Side-chain changes in a nanobody against an Arcobacter thioredoxin domain-containing protein

Target, the Arcobacter thioredoxin domain-containing protein: MKAISNLEQIKEIIASREALIIYFSSKSCSVCKVLKPKIEKEVSSYFDKISFFEIKIEESLEISSYFTVFQAPTILFYLDGKEFLKEGKNISISAFINAIKRPYEMFYGE

Starting nanobody: QVQLVESGGGLVQAGGSLRLSCAASGSISSIYMSGWYRQAPGKQRELVAAIFASGRTRYADSVKGRFTLSRDNAKNTVYLQMNSLKPEDTAVYYCNVPSRSSYWGQGTQVTVSS

Folding the sequences together gives this model.
């Protein structure tokens, strides 16, 4: 995952309509450190066109406020310029993958 | 709660045309991304056509040039115009709006006789 702290850069990526995941974390979240590599590995095993970004809430309050995300971990999925999913707290990676399969396959043909 | 209603199916001779409609009801103000799938007897459900928020469309190779998907945002409805129909287009056609749980219509039968 790429660390990102520029809101305008994120907005440009969303405007491209391509698939992206935004992972919100914090320094004090030990679960976030364990979950991050699992999300990236498992999602990448099913999908090869998703860009991954990490936002540390305490380091990027402008971005966290824009997306209305104030808890870690939180994961967002964007596609076609729209927020498709927002999951937090008890994230199930398998449920997340299943929820994004159809819009991804519809959009990319895969 | 979203409800999708398909209509426009029926029996038609080969070479004929049908227009399918998929109308969203409930509190949904617009259909951004949606698609049509079809399932023939003994086959898996397959994507036929999709439309995206930009208005861009995608078609299965088997229907390119014959089918046209369009959207009327004011009516919260998508249309599948099917021209030059062939017996192999015979299937139940389903509308889908992808979301957290994915929404499907009840299906509409299209039967193309030779």
């Amino acid at each position: 995952m790429k660390a990102i702290s520029n809101l305008e850069q994120i907005k440009e990526i969303i405007a491209s309509r391509e698939a992206l995941i935004i992972y919100f974390s914090s320094k004090s979240c030990s679960v976030c450190k364990v979950l991050k590599p699992k999300i990236e590995k498992e999602v990448s095993s099913y999908f090869d066109k998703i860009s991954f970004f990490e936002i540390k809430i305490e380091e990027s309050l402008e971005i966290s406020s824009y997306f209305t995300v104030f808890q870690a971990p939180t994961i967002l999925f964007y596609l076609d310029g729209k927020e498709f999913l927002k999951e937090g707290k008890n994230i199930s990676i398998s449920a997340f993958i299943n929820a994004i399969k159809r819009p991804y396959e519809m959009f990319y043909g895969e | 709660q979203v409800q999708l209603v398909e209509s426009g199916g029926g029996l038609v001779q080969a070479g004929g045309s049908l227009r399918l409609s998929c109308a969203a009801s409930g509190s949904i103000s617009s259909i951004y991304m949606s698609g049509w799938y079809r399932q023939a007897p003994g086959k898996q459900r397959e994507l036929v056509a999709a439309i995206f928020a930009s208005g861009r469309t995608r078609y299965a190779d088997s229907v390119k040039g014959r089918f046209t998907l369009s959207r009327d945002n004011a009516k919260n409805t998508v249309y599948l115009q099917m021209n030059s129909l062939k017996p192999e287009d015979t299937a139940v056609y389903y509308c889908n709006v992808p979301s957290r749980s994915s929404y499907w219509g009840q299906g509409t039968q299209v039967t193309v006789s030779s």

The site joins a target helix bearing Arg102, Pro103, Met106 and Phe107 to the strand and loop residues from Leu79 to Glu87. Its center is hydrophobic and its rim charged. Numbering is sequential along each chain, without an antibody scheme. Changed residues are always the binder's, and the residues they touch are the target's.

All structures and binding effects here are computed, and none has been tested experimentally. Each variant is made from the incumbent, the best design so far.

Where does changing phenylalanine 52 to tryptophan and arginine 56 to isoleucine land relative to the incumbent? Phe52 rests on Met106 and Phe107, and Arg56 hydrogen-bonds to the Phe107 backbone.

Result: Far below it in predicted binding. No reliable complex emerges, so added bulk and a lost hydrogen bond are both possible causes.

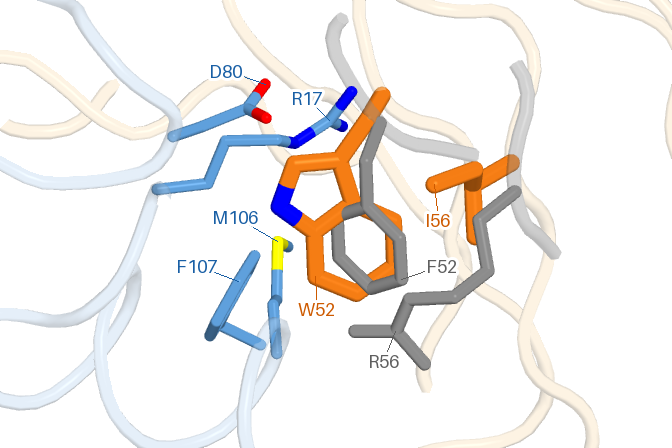
Phenylalanine 52 to tryptophan and arginine 56 to isoleucine by target Met106 and Phe107, with old side chains gray, new ones orange and target residues blue. Throughout, dashed lines are the polar contacts of just the one model drawn; the text follows the consensus of the predictions, so the two can differ.

Does binding survive alanine 53 to aspartate, arginine 58 to asparagine and proline 98 to isoleucine intact? Ala53 touches Asp80 and Lys82, Arg58 hydrogen-bonds to the Met106 backbone, and Pro98 lies against Phe84, Pro103 and Met106.

Result: No, it is predicted to weaken. Asp53 pairs with Lys82 and Asn58 keeps the backbone bond, but Ile98 leaves Phe84 and binder Arg100 loses Leu85 and Glu87. The losses may outweigh the new salt bridge.

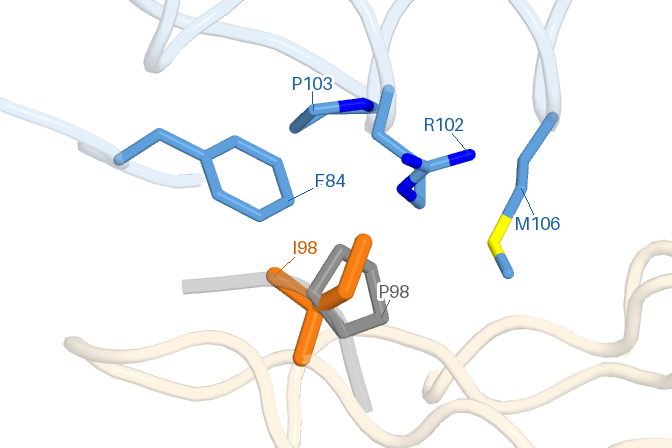
Proline 98 to isoleucine by target Phe84, Pro103 and Met106.

Arg100 lies against Leu85 and forms a salt bridge with Glu87. Does changing arginine 100 to tryptophan retain, exceed or fall short of the incumbent's binding?

Result: It falls far short in the prediction, with no dependable placement. The charge pair probably anchors this version of the binder's CDR3 loop.

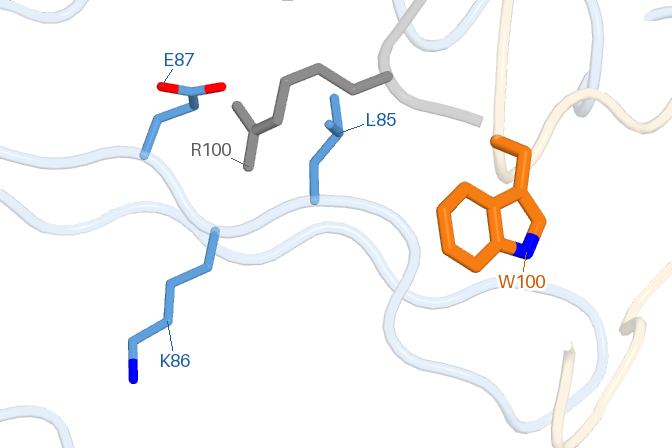
Arginine 100 to tryptophan, overlaid on the earlier complex by target Leu85 and Glu87.

Where does a variant with methionine 33 to lysine and arginine 58 to leucine land? Met33 nestles among Leu79, Phe84, Pro103, Met106 and Phe107, while Arg58 bonds to the Met106 backbone.

Result: Far below the incumbent, with no settled complex predicted. Burying a charge is plausibly costly, but the changes are not separated here.

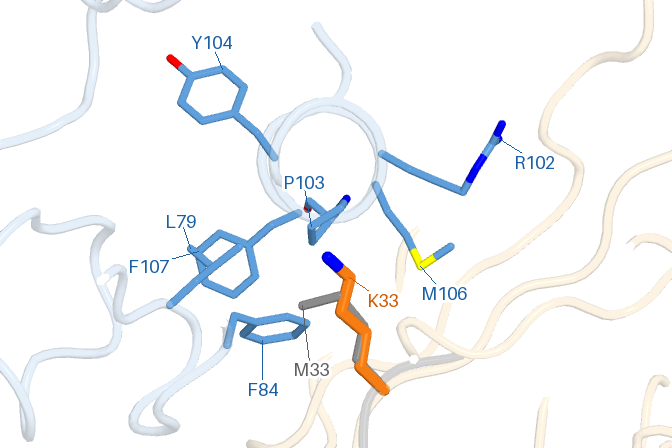
Methionine 33 to lysine, overlaid on the earlier complex by target Phe84 and Met106.

Does binding survive arginine 56 to histidine, given that Arg56 hydrogen-bonds to the Phe107 backbone?

Result: No, modeled binding weakens. His56 only grazes Arg17, and binder Ser102 loses its bond to Arg102. Histidine seems too short to reach the helix end.

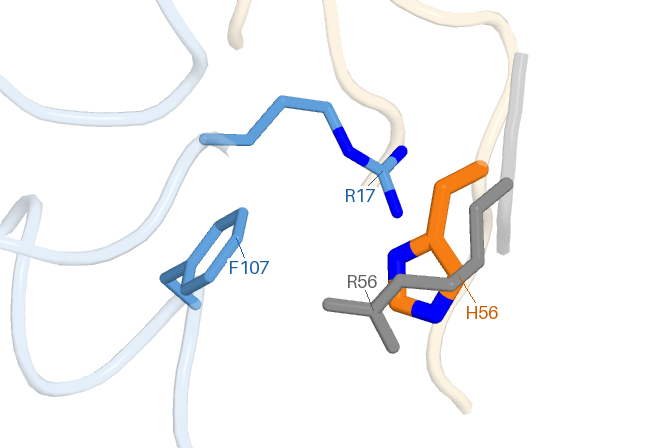
Arginine 56 to histidine by target Arg17 and Phe107.

Ser54 touches Arg17, and Arg100 holds Leu85 and Glu87. Does changing serine 54 to valine and arginine 100 to asparagine retain, exceed or fall short of the incumbent's binding?

Result: It is predicted to fall far short, and its position is uncertain. Losing the salt bridge could again explain this, though Val54 may contribute.

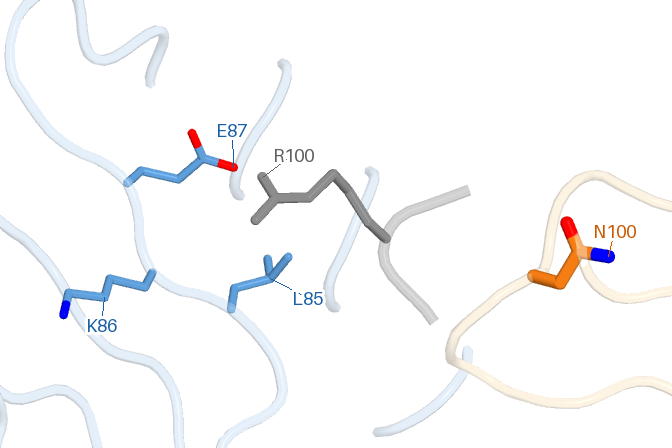
Arginine 100 to asparagine, overlaid on the earlier complex by target Leu85 and Glu87.

Where does arginine 58 to leucine land on its own? The arginine donates a hydrogen bond to the Met106 backbone.

Result: Far below the incumbent, without a trustworthy modeled complex. Leucine cannot make the bond that arginine and asparagine both supply, which suggests this position needs a donor.

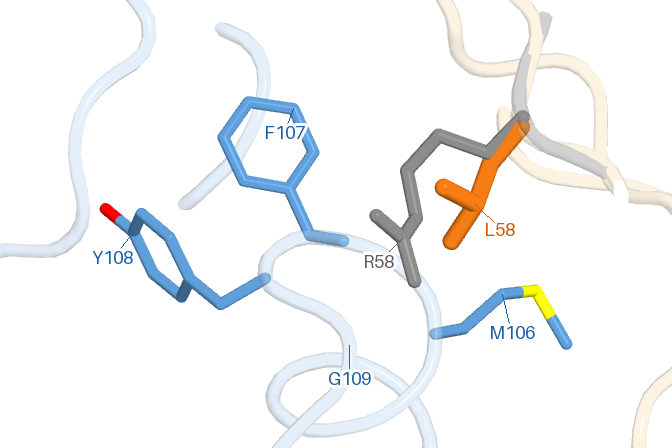
Arginine 58 to leucine, overlaid on the earlier complex by target Met106 and Phe107.

Does binding survive phenylalanine 52 to methionine, replacing the ring that rests on Met106 and Phe107?

Result: Yes, it is predicted to stay about the same, and the incumbent stands. Met52 covers the same residues, so a flexible hydrophobic chain can apparently substitute for the ring.

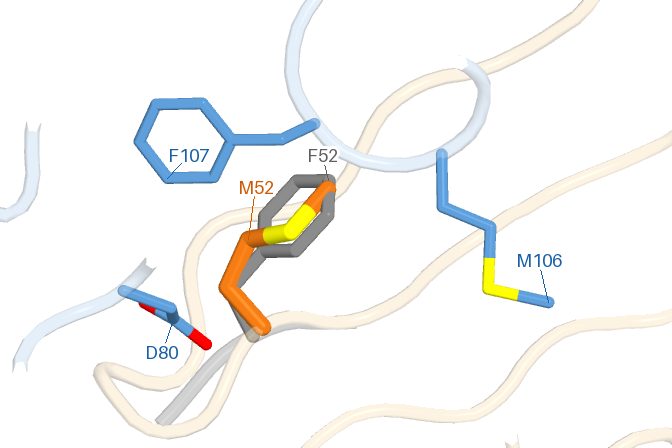
Phenylalanine 52 to methionine by target Met106 and Phe107.

Pro98 sits against Phe84, Pro103 and Met106. Does proline 98 to isoleucine alone retain, exceed or fall short of the incumbent's binding?

Result: Computed binding falls far short, with no clear docking arrangement. Isoleucine may crowd binder Met33, which shares that patch. The contacts do not explain why the earlier Ile98 variant suffers less.

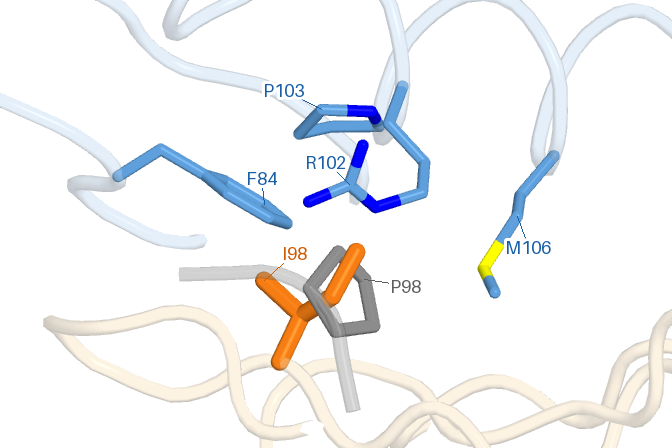
Proline 98 to isoleucine by target Phe84, Arg102 and Met106.

Where does a variant with serine 54 to glutamine, asparagine 96 to histidine and proline 98 to arginine land? Ser54 meets Arg17, Asn96 brushes Arg102 and Met106, and Pro98 covers the hydrophobic center.

Result: Far below the incumbent, with no reliable complex predicted. A positive charge near target Arg102 is one possible culprit.

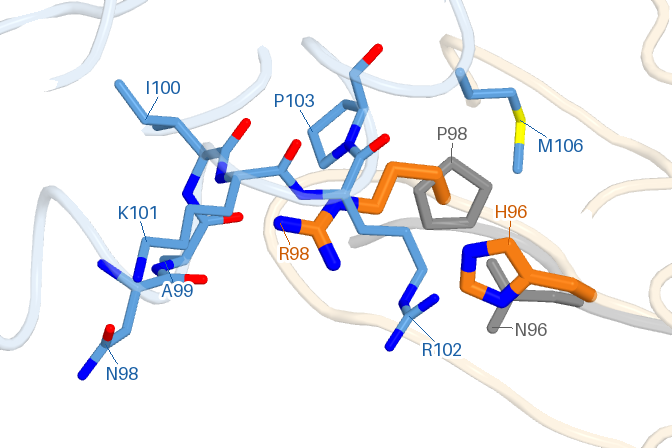
Proline 98 to arginine and asparagine 96 to histidine, overlaid on the earlier complex by target Arg102 and Met106.

Does binding survive tyrosine 32 to leucine, where the tyrosine leans on Lys82?

Result: Yes, and it is predicted to improve, making this the incumbent. Leu32 keeps Lys82 and adds Phe84, while the hydrogen bond to target Asp80 passes from binder Ala53 to Ser54. The smaller, nonpolar side chain probably fits the strand better.

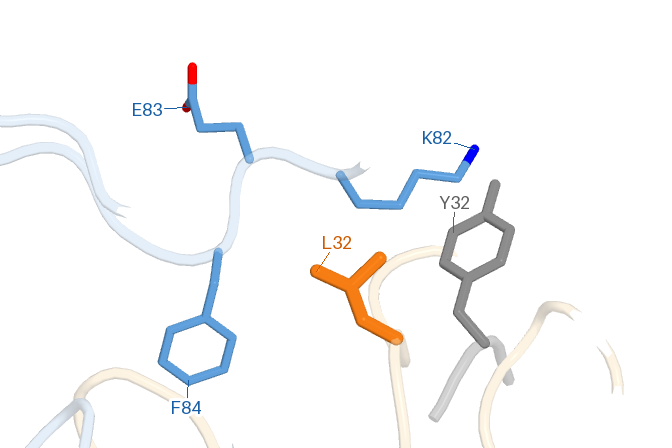
Tyrosine 32 to leucine by target Lys82 and Phe84.

Gly35 skims Met106, while Arg58 now bonds to the Phe107 backbone and lies along Tyr108 and Gly109. Does changing glycine 35 to glutamate and arginine 58 to tyrosine retain, exceed or fall short of the incumbent's binding?

Result: It falls far short in the model. Glu35 forms a salt bridge with Arg102, but the binder shifts and Tyr58 touches only Met106. The new charge pair apparently cannot offset the disturbed interface.

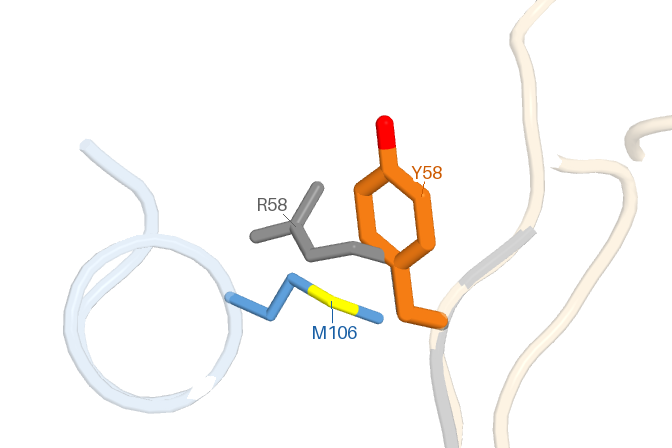
Arginine 58 to tyrosine by target Met106, with the old binder overlaid on the new complex.

Where does changing serine 54 to alanine and arginine 100 to glutamine land? Ser54 bonds to Asp80, and Arg100 engages Leu85, the Lys86 backbone and Glu87.

Result: Far below the incumbent in predicted binding. Neither new residue keeps a lasting contact, and binder Arg58 loses Phe107. Lost polar anchors are the likely cause.

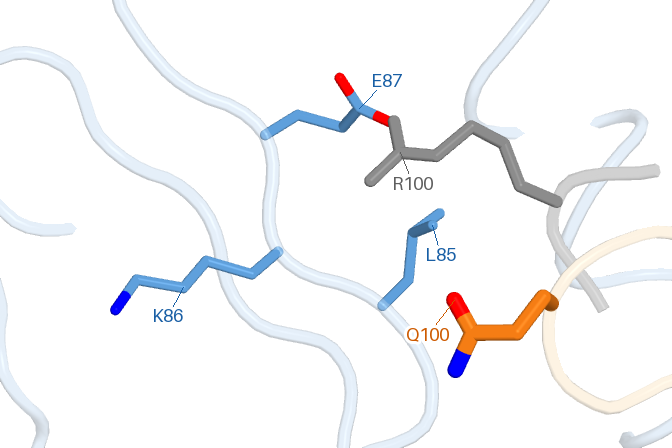
Arginine 100 to glutamine by target Leu85, Lys86 and Glu87.

Does binding survive methionine 33 to alanine, proline 98 to isoleucine and serine 101 to glutamine? Met33 and Pro98 both touch Phe84, Pro103 and Met106, while Ser101 has no stable partner.

Result: Yes, and modeled binding improves, so all three changes enter the incumbent. Ala33 keeps Phe84, Ile98 spans Phe84, Arg102, Pro103 and Met106, and Gln101 stays free. Binder Phe52 gains Leu79 and Phe84, though binder Arg100 loses its salt bridge. Since Ile98 fares poorly alongside Met33, alanine may make room for it, but no variant isolates this.

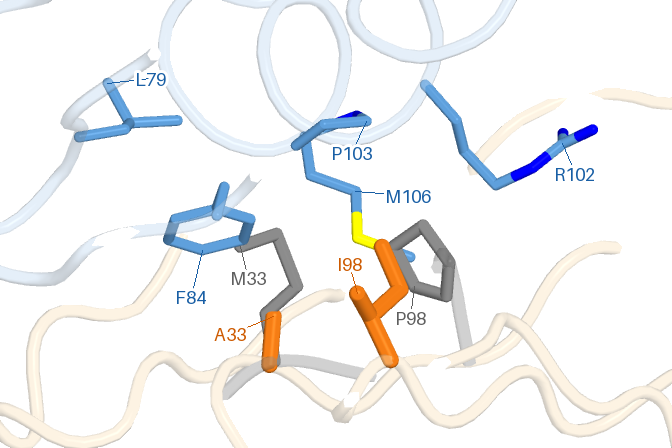
Proline 98 to isoleucine and methionine 33 to alanine by target Phe84 and Met106.

Asn96 now touches Met106, and Arg100 has no persistent contact. Does changing asparagine 96 to valine and arginine 100 to glycine retain, exceed or fall short of the incumbent's binding?

Result: It is predicted to exceed it and becomes the incumbent. Val96 rests on Met106, Gly100 brushes Phe84 and Leu85, and binder Tyr37 regains a hydrogen bond to Arg102. Valine plausibly suits the nonpolar methionine, and Arg100 seems dispensable once unpaired, though either change could supply the gain.

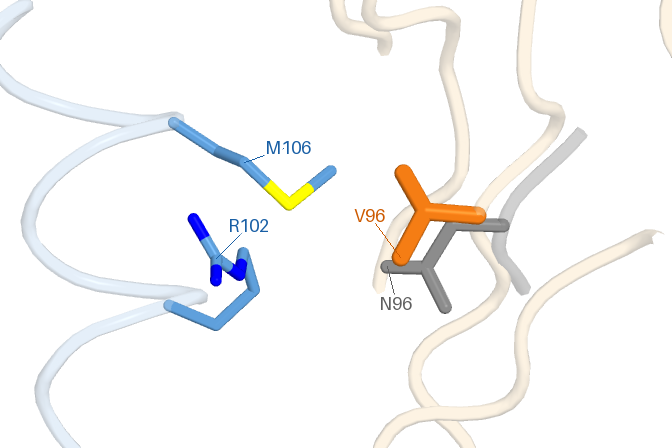
Asparagine 96 to valine by target Arg102 and Met106.

Where does a variant with leucine 32 to isoleucine, serine 54 to glycine and valine 96 to alanine land? Leu32 touches Lys82 and Phe84, Ser54 bonds to Arg17 and Asp80, and Val96 meets Met106.

Result: Far below the incumbent, with no dependable placement predicted. Altered branching, the missing hydroxyl and looser packing could each contribute.

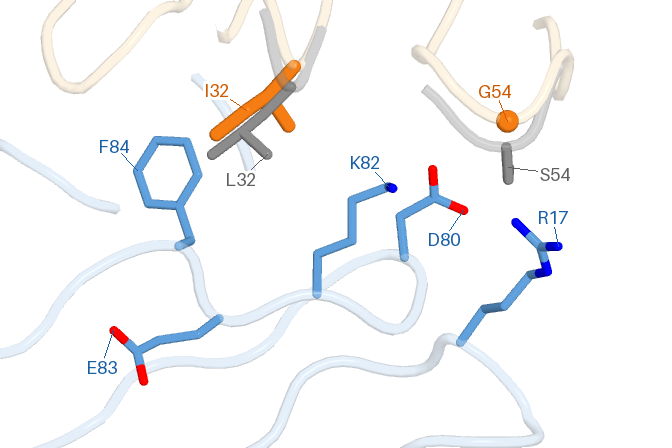
Leucine 32 to isoleucine and serine 54 to glycine by target Arg17, Asp80, Lys82 and Phe84.

Does binding survive leucine 32 to tyrosine and serine 102 to threonine? Leu32 covers Lys82 and Phe84, and binder Ser102 grazes target Arg102.

Result: No, it is expected to weaken. Tyr32 touches Lys82, Glu83 and Phe84, and Thr102 remains peripheral. These contacts do not explain the decline, but it agrees with the earlier preference for leucine.

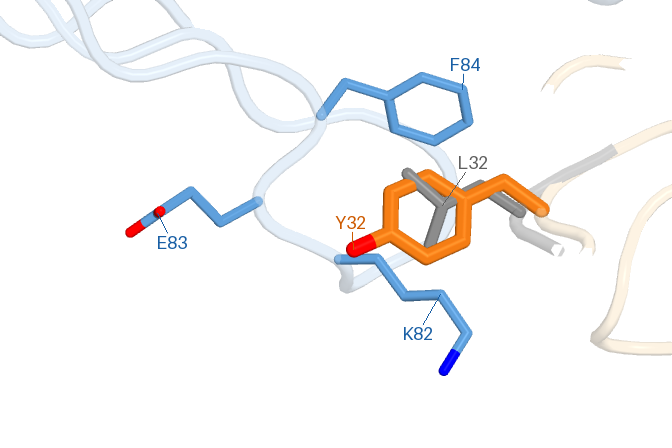
Leucine 32 to tyrosine by target Lys82, Glu83 and Phe84.

Ala53 now only skims Asp80 and Lys82. Does alanine 53 to isoleucine retain, exceed or fall short of the incumbent's binding?

Result: It roughly retains it in the prediction, and the incumbent stays. Ile53 settles against Lys82, a rim contact that seems to add little.

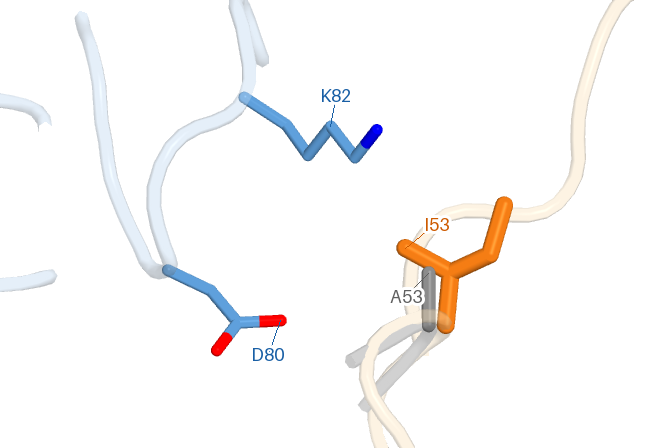
Alanine 53 to isoleucine by target Asp80 and Lys82.

The best design carries Leu32, Ala33, Val96, Ile98, Gly100 and Gln101. Its interface is modeled with confidence, and its predicted binding is far better than the starting nanobody's.

Final nanobody: QVQLVESGGGLVQAGGSLRLSCAASGSISSILASGWYRQAPGKQRELVAAIFASGRTRYADSVKGRFTLSRDNAKNTVYLQMNSLKPEDTAVYYCVVISGQSYWGQGTQVTVSS

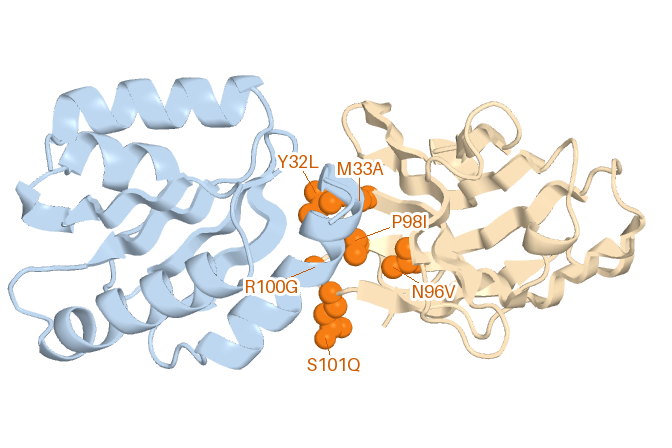
The final complex, with the target pale blue, the binder pale orange and side chains that differ from the start as orange spheres.

The predictions favor a fitted hydrophobic surface over target Phe84 and Met106, built from binder Leu32, Ala33, Phe52, Val96 and Ile98 and supported by Leu47 and Ala50. Sizes are best chosen together, since isoleucine at 98 is favored only in designs with alanine at 33. Methionine is tolerated at 52 in the starting design, as is isoleucine at 53 in the final one.

Around that center they favor hydrogen bonds from binder Ser54 to target Arg17 and Asp80, from binder Tyr37 to target Arg102 and Glu105, and from binder Arg58 to the backbone at the helix end, with binder Arg56 reaching Phe107. They disfavor variants that put charge into the center, strip the hydrogen-bonding groups from binder positions 54 or 58, or replace Arg100 while it still pairs with target Glu87.